The target is the DUF695 domain-containing protein from Nocardioidaceae.

Target sequence: MTSLPPVHTQSDLLAVWRQLMEPLGFGGSSVWMLRIQPDRAVVPQVVEIAEVEGPPEPDLTESFAEVLRLLDQDDPGHAYAFLRSRPGTGTADHTDRAWAAFLYDAGRVAGVGVEVVHLATDADVVPLPLDEIGLGRTA

Starting binder sequence: SRRFEFRLGGLELPNVEISIKNGVFILKFSREDAEILFDALKSALENDDEDNEEIIDAVRSLFNTDFLRRIWLSQ

The structures were modelled and the effects on binding were predicted by scoring those models, so nothing below was measured.

## Variant 1: F38->M/D39->R

Once F38->M/D39->R was made in the starting design, the first parent sequence, the interaction with the target was predicted to be strengthened. Both mutations were carried forward. They sit on the binder's helix 1. F38 had packed against the target's I49, F64 and V67, while M38 lay against S63 and F64. D39 had no steady partner, but R39 formed a salt bridge with the target's D59 and packed on L60. The new pairing of opposite charges plausibly helped, though the two mutations were not separated.

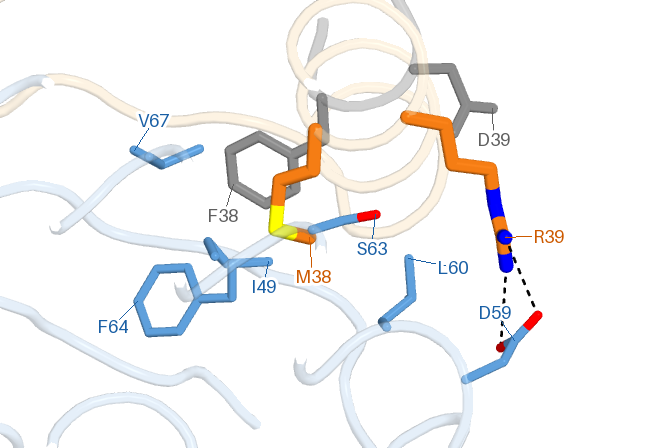
Close-up of F38->M/D39->R with the target's I49, D59, L60, S63, F64 and V67; the old side chains are gray, the new ones orange and the target's residues blue. The close-ups each come from a single predicted structure, whose polar contacts are dashed; the text counts only contacts that most of the models share.

## Variant 2: R31->I/K42->N

R31->I/K42->N was worth a look, because it was predicted to leave binding about where it was. The parent sequence stayed the same. At the start of helix 1, the side chain of R31 had hydrogen-bonded to the backbone of the target's G54 and P55. I31 lost those bonds but kept its own backbone pairing with A50 and its packing on E51 and V52, and it added I49. Further along the helix, K42 had packed on E62 and S63; N42 hydrogen-bonded to S63 and E66 instead. These new contacts may have offset the lost ones.

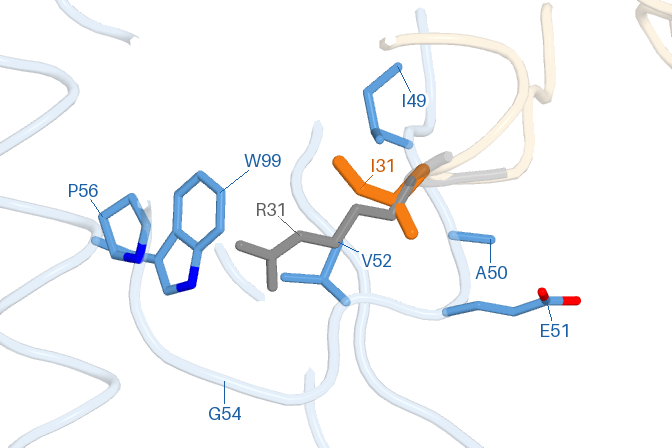
Close-up of R31->I with the target's I49, A50, E51, V52, G54, P56 and W99.

## Variant 3: V24->I/R60->W

Once V24->I/R60->W was made, the interaction with the target was predicted to be undermined, and neither mutation was kept. On strand 4, I24 still packed on the target's L4, P44 and Q45 but no longer on V46. On helix 2, R60 had packed on L70 and D74 and formed a salt bridge with D74; W60 kept only L70. Tryptophan is large and aromatic but carries no charge to pair with an aspartate, which may account for part of the loss. The share due to V24->I is unknown.

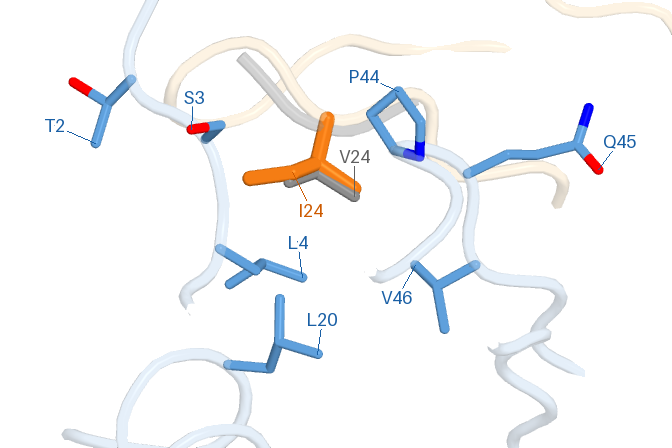
Close-up of V24->I with the target's T2, S3, L4, L20, P44, Q45 and V46.

## Variant 4: R39->F/F63->Q

R39->F/F63->Q was worth a look, because it was predicted to impair binding to the target. The parent sequence was retained. F39, on helix 1, found no steady partner and gave up the salt bridge with the target's D59. On helix 2, F63 had packed on the target's M33, R35, V47 and L71. Q63 reached only L71, although its backbone hydrogen bond to R35 survived. A polar glutamine is probably a poor substitute for an aromatic ring in this largely nonpolar patch, but the loss of the charge pair could also have contributed.

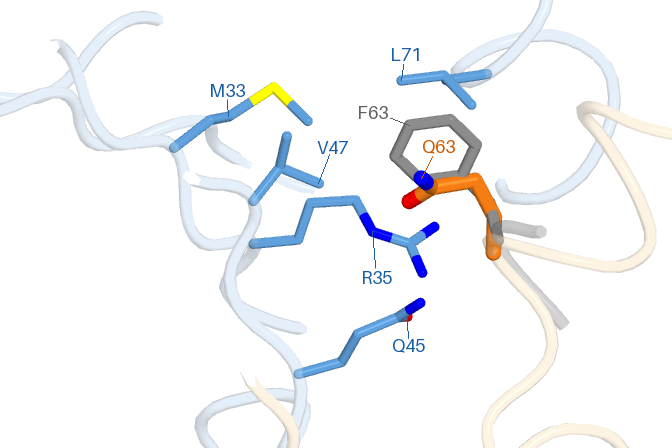
Close-up of F63->Q with the target's M33, R35, Q45, V47 and L71.

## Variant 5: L27->I/T65->P

With L27->I/T65->P in place, the interaction with the target was predicted to be strengthened, and both mutations joined the parent sequence. I27, in the middle of strand 4, kept everything L27 had: packing on the target's Q45 and V47, and backbone pairing with V46 and E48. In the loop after helix 2, T65 had only grazed V43 and P44, whereas P65 packed on Q45. Nearby, the binder's I26 shifted from V46 to W32. These modest changes do not clearly explain the gain.

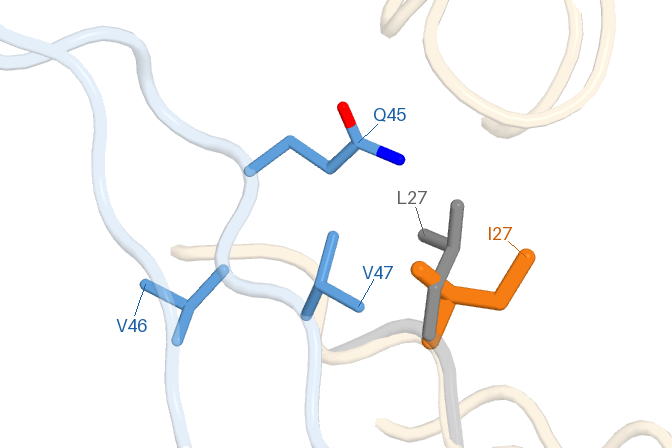
Close-up of L27->I with the target's Q45, V46 and V47.

## Variant 6: V24->N/E35->D

V24->N/E35->D was worth a look, because it was not predicted to move binding appreciably. The parent sequence went on unchanged. N24, on strand 4, kept its packing on the target's L4 and P44 but lost Q45 and V46. On helix 1, E35 had packed on L60; the shorter D35 made only light contact there. The side chain of R31 also lost its hydrogen bonds to the backbone of G54 and P55. Why these losses cost so little is not evident from the contacts.

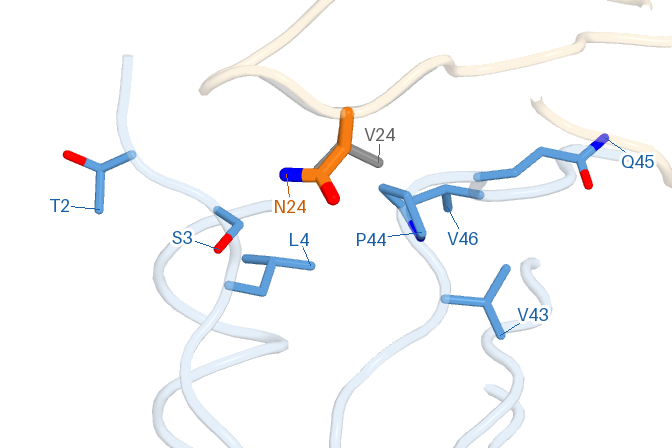
Close-up of V24->N with the target's T2, S3, L4, V43, P44, Q45 and V46.

## Variant 7: F25->Y/I26->L

Once F25->Y/I26->L was made, the interaction with the target was predicted to be preserved much as in the parent sequence, which was kept. Both positions are on strand 4. Y25 retained the backbone pairing with the target's P44 and V46, and L26 packed on V46 where I26 had packed on W32. The side chain of K21 lost its hydrogen bonds to the backbone of L20 and E22. Tyrosine is still aromatic and leucine still nonpolar, so the character of the strand hardly changed, which may be why the prediction did not.

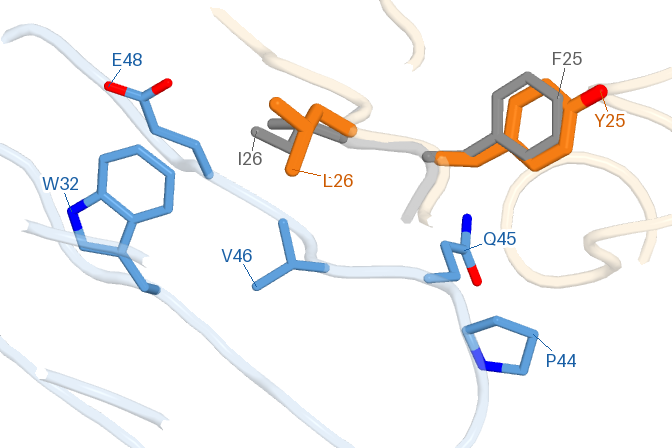
Close-up of F25->Y/I26->L with the target's W32, P44, Q45, V46 and E48.

## Variant 8: F29->Y/K42->L

F29->Y/K42->L was worth a look, because it was predicted to impair binding severely. Neither mutation was kept. Y29, at the end of strand 4, held the same packing on the target's V47 and the same backbone pairing with E48 and A50. L42, on helix 1, still packed on E62 and S63. The contacts therefore say little about so large a loss. One possible reason is that leucine offers neither a positive charge nor a hydrogen bond beside the target's acidic residues; N42, tolerated earlier, could at least hydrogen-bond.

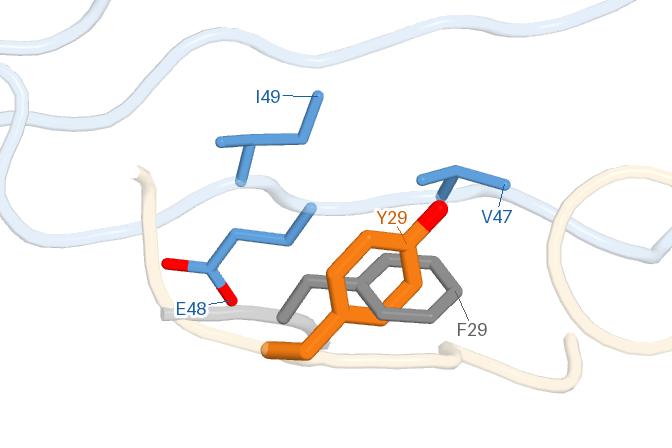
Close-up of F29->Y with the target's V47, E48 and I49.

## Variant 9: R2->K/I26->T/L41->T/L68->A

Once R2->K/I26->T/L41->T/L68->A was made, the interaction with the target was predicted to be strengthened, and all four mutations were carried forward. Position 2, on strand 1, had no steady contact before or after. T26, on strand 4, packed on the target's W32 and V46, where I26 had touched only W32. T41, on helix 1, kept E66 and V67 but gave up L70. A68, on helix 3, still packed on Q45 and added a backbone hydrogen bond to it. Threonine's smaller, more polar side chain may suit the space beside E66, but no single mutation can be credited.

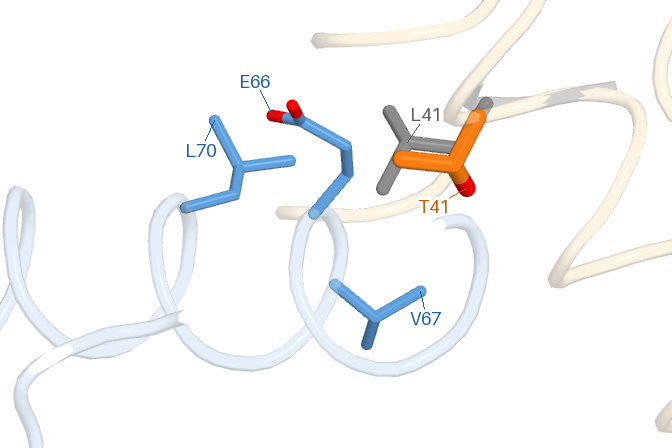
Close-up of L41->T with the target's E66, V67 and L70.

## Variant 10: N22->D/F25->V

N22->D/F25->V was worth a look, because it was predicted to leave binding essentially unmoved. The parent sequence stayed in place. D22, in the loop before strand 4, preserved the backbone hydrogen bond to the target's S3. V25 lost the packing on Q45 but kept the strand's backbone pairing with P44 and V46. That pairing does not depend on the side chain's identity, which may be why a smaller nonpolar residue was tolerated.

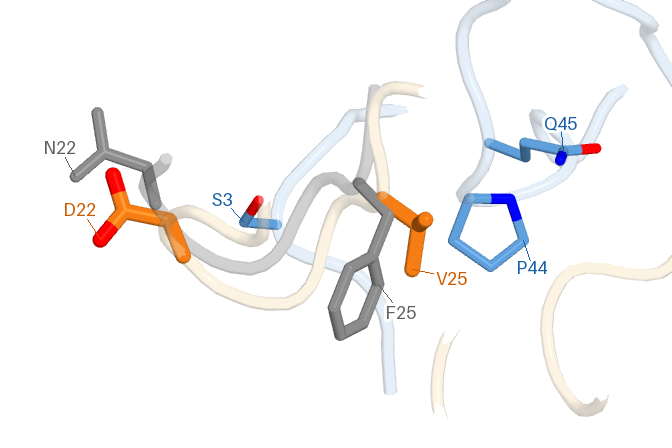
Close-up of N22->D/F25->V with the target's S3, P44 and Q45.

## Variant 11: I20->E/N22->D

Once I20->E/N22->D was made, the interaction with the target was predicted to be preserved at about the parent's level, so the parent sequence stood. Position 20, on strand 3, had no steady target contact with either side chain. D22 again kept the backbone hydrogen bond to the target's S3. K21 lost its side-chain bond to the backbone of E22, and V24 no longer packed on L20 or V46. With no partner for E20, its added charge probably mattered little.

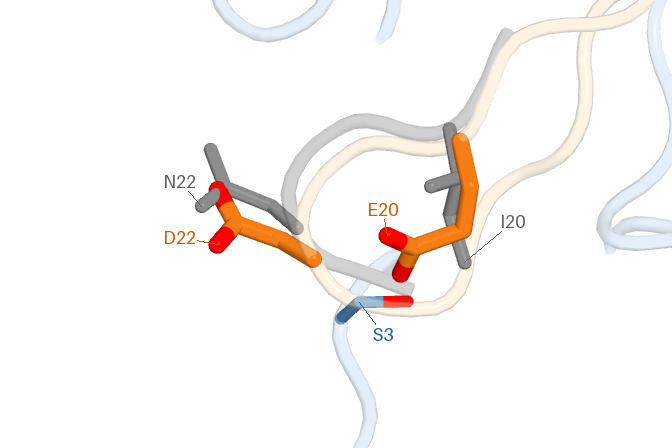
Close-up of I20->E/N22->D with the target's S3.

## Variant 12: T26->V/P65->T

T26->V/P65->T was worth a look, because it was not predicted to shift binding noticeably. The parent sequence was kept. V26 packed on the target's W32 and V46 just as T26 had. In the loop, T65 touched V43, P44 and Q45 as lightly as P65 had touched R35, V43 and Q45. Valine and threonine are similar in size, which fits the small effect. Proline at 65 also appeared dispensable in this context.

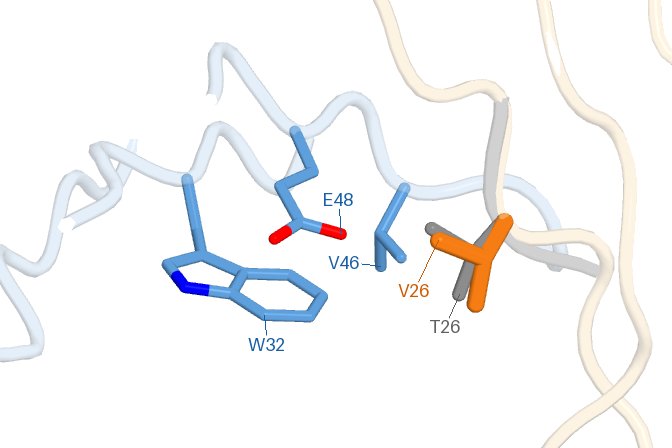
Close-up of T26->V with the target's W32, V46 and E48.

## Variant 13: T41->I/L62->R

With T41->I/L62->R in place, the interaction with the target was predicted to be badly undermined, and both mutations were dropped. I41, on helix 1, made only light contact with the target's E66, V67 and L70, where T41 had packed on E66 and V67. R62, on helix 2, lost the slight touch L62 had on Q45. T26 also came away from W32, and K42 from E66. Isoleucine is less polar than threonine and arginine adds a charge, so either could have contributed, but the contacts do not fully explain so large a loss.

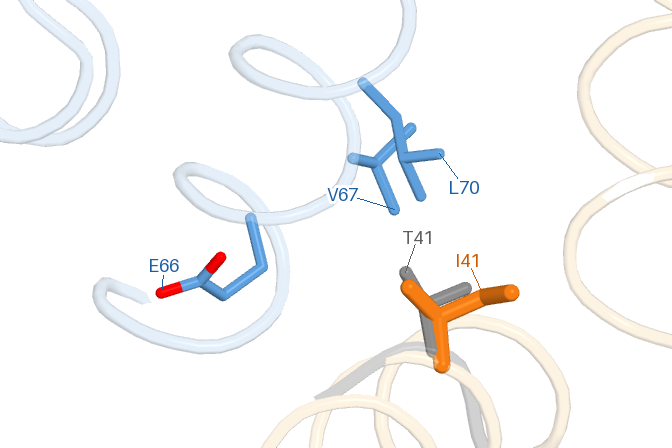
Close-up of T41->I with the target's E66, V67 and L70.

## Variant 14: T26->I/L45->F

T26->I/L45->F was worth a look, because it was predicted to make little difference to binding. The parent sequence remained. I26 packed on the target's W32 and V46, as T26 had. F45, on helix 1, kept its contact with E66 and gained L70. The side chain of K21 also hydrogen-bonded to the backbone of L20. The extra contacts brought no predicted benefit, and the models do not show why.

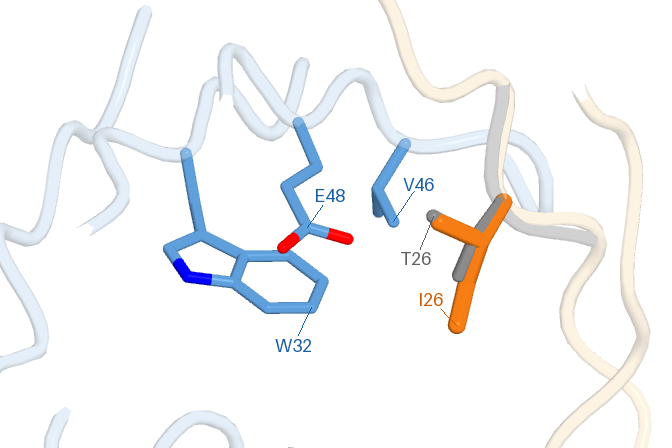
Close-up of T26->I with the target's W32, V46 and E48.

## Variant 15: F25->N/R31->Q

Once F25->N/R31->Q was made, the interaction with the target was predicted to be undermined, and the parent sequence was kept. N25 held the strand's backbone pairing with the target's P44 and V46, and its side chain hydrogen-bonded to Q45. Q31 no longer packed on E51, and its side-chain bonds went to the backbone of E53 and G54 instead of G54 and P55. Trading a nonpolar side chain for a polar one at 25 may have cost more than the new hydrogen bond returned, but R31->Q could equally be involved.

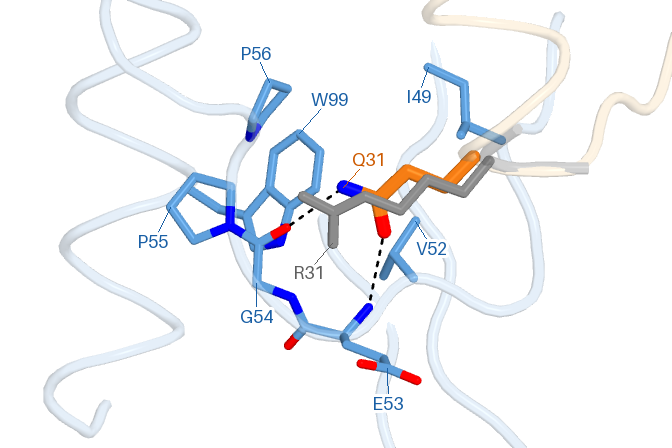
Close-up of R31->Q with the target's I49, V52, E53, G54, P55, P56 and W99.

## Variant 16: F25->L/S30->P/R31->Q/N64->S

F25->L/S30->P/R31->Q/N64->S was worth a look, because it was predicted to impair binding to the target. None of the four was kept. L25 kept the backbone pairing but lost its packing on the target's Q45. P30, at the end of strand 4, packed on E51. Q31 packed on V52 and W99 but no longer on E51. S64, in the loop after helix 2, lost the backbone hydrogen bond to Q45. Several small losses may have added up, and no one mutation can be singled out.

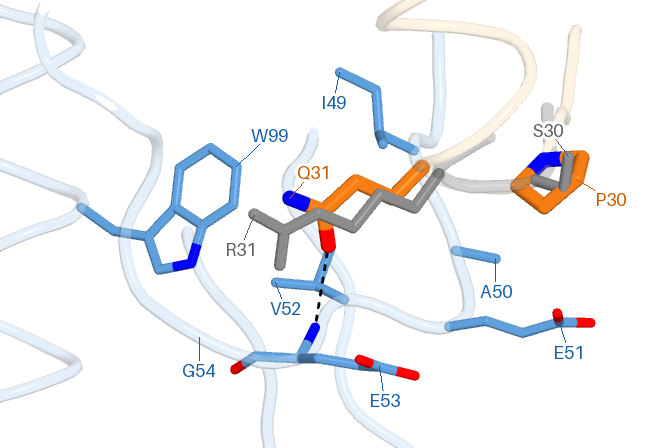
Close-up of S30->P/R31->Q with the target's I49, A50, E51, V52, E53, G54 and W99.

## Variant 17: V24->I/M38->R/R60->E/L62->E

Once V24->I/M38->R/R60->E/L62->E was made, the interaction with the target was predicted to be severely undermined, and the parent sequence stood. I24 lost its packing on the target's V46. R38 gained a hydrogen bond to S63 but no longer packed on F64. E60 gave up the salt bridge with D74 and left two negative charges close together, while E62 still only grazed Q45. Repulsion between E60 and D74 is a likely contributor, though not an isolated one.

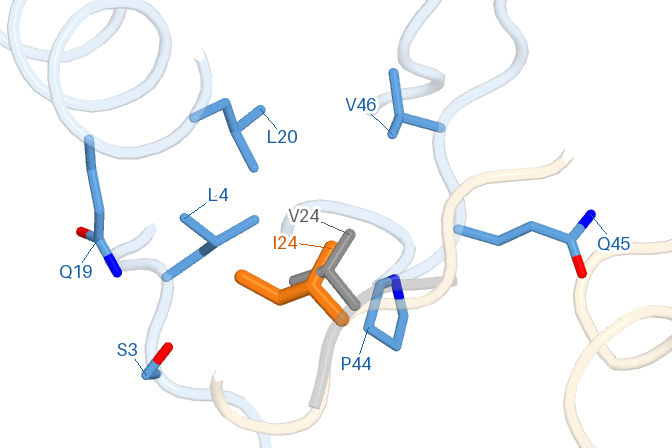
Close-up of V24->I with the target's S3, L4, Q19, L20, P44, Q45 and V46.

## The best design

The best design was the parent sequence left by variant 9, predicted to bind far better than the start. It carries R2->K/I26->T/L27->I/F38->M/D39->R/L41->T/T65->P/L68->A.

Final binder sequence: SKRFEFRLGGLELPNVEISIKNGVFTIKFSREDAEILMRATKSALENDDEDNEEIIDAVRSLFNPDFARRIWLSQ

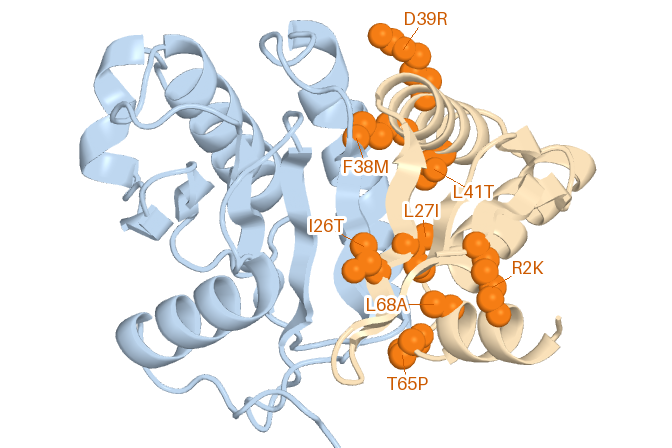
The whole final complex, with the target in pale blue, the binder in pale orange and the side chains that differ from the start as orange spheres.

## What this target wants from a binder

The predictions favor a binder strand laid along the target's edge from P44 to A50. Binder positions 25, 27 and 29 supply the backbone pairing. Position 26 accepted threonine, valine, isoleucine or leucine with little predicted change. Position 25 tolerated tyrosine and valine; asparagine and leucine appeared only in weaker variants that also changed R31. V24 is the safer choice over isoleucine, which featured in two losing combinations, though asparagine was tolerated.

Beside the strand, the helices need positive charge opposite the target's acids: R39 near D59, K42 near E62 and E66, and R60 near D74. Replacing R60 with tryptophan or glutamate accompanied predicted losses, as did leucine at 42, although asparagine passed there. F63 should stay aromatic and nonpolar against M33, V47, V67 and L71. M38 suits the patch formed by L60, S63 and F64, and threonine at 41 sits well beside E66.

What to avoid is a negative charge near D74, a polar residue at 63, and a charge at 62, where both arginine and glutamate came with large predicted losses. R31 is best left alone: isoleucine was tolerated, but glutamine appeared in two weaker variants. Most of these mutations were tested in combination, so each lesson is a lead to be tested singly.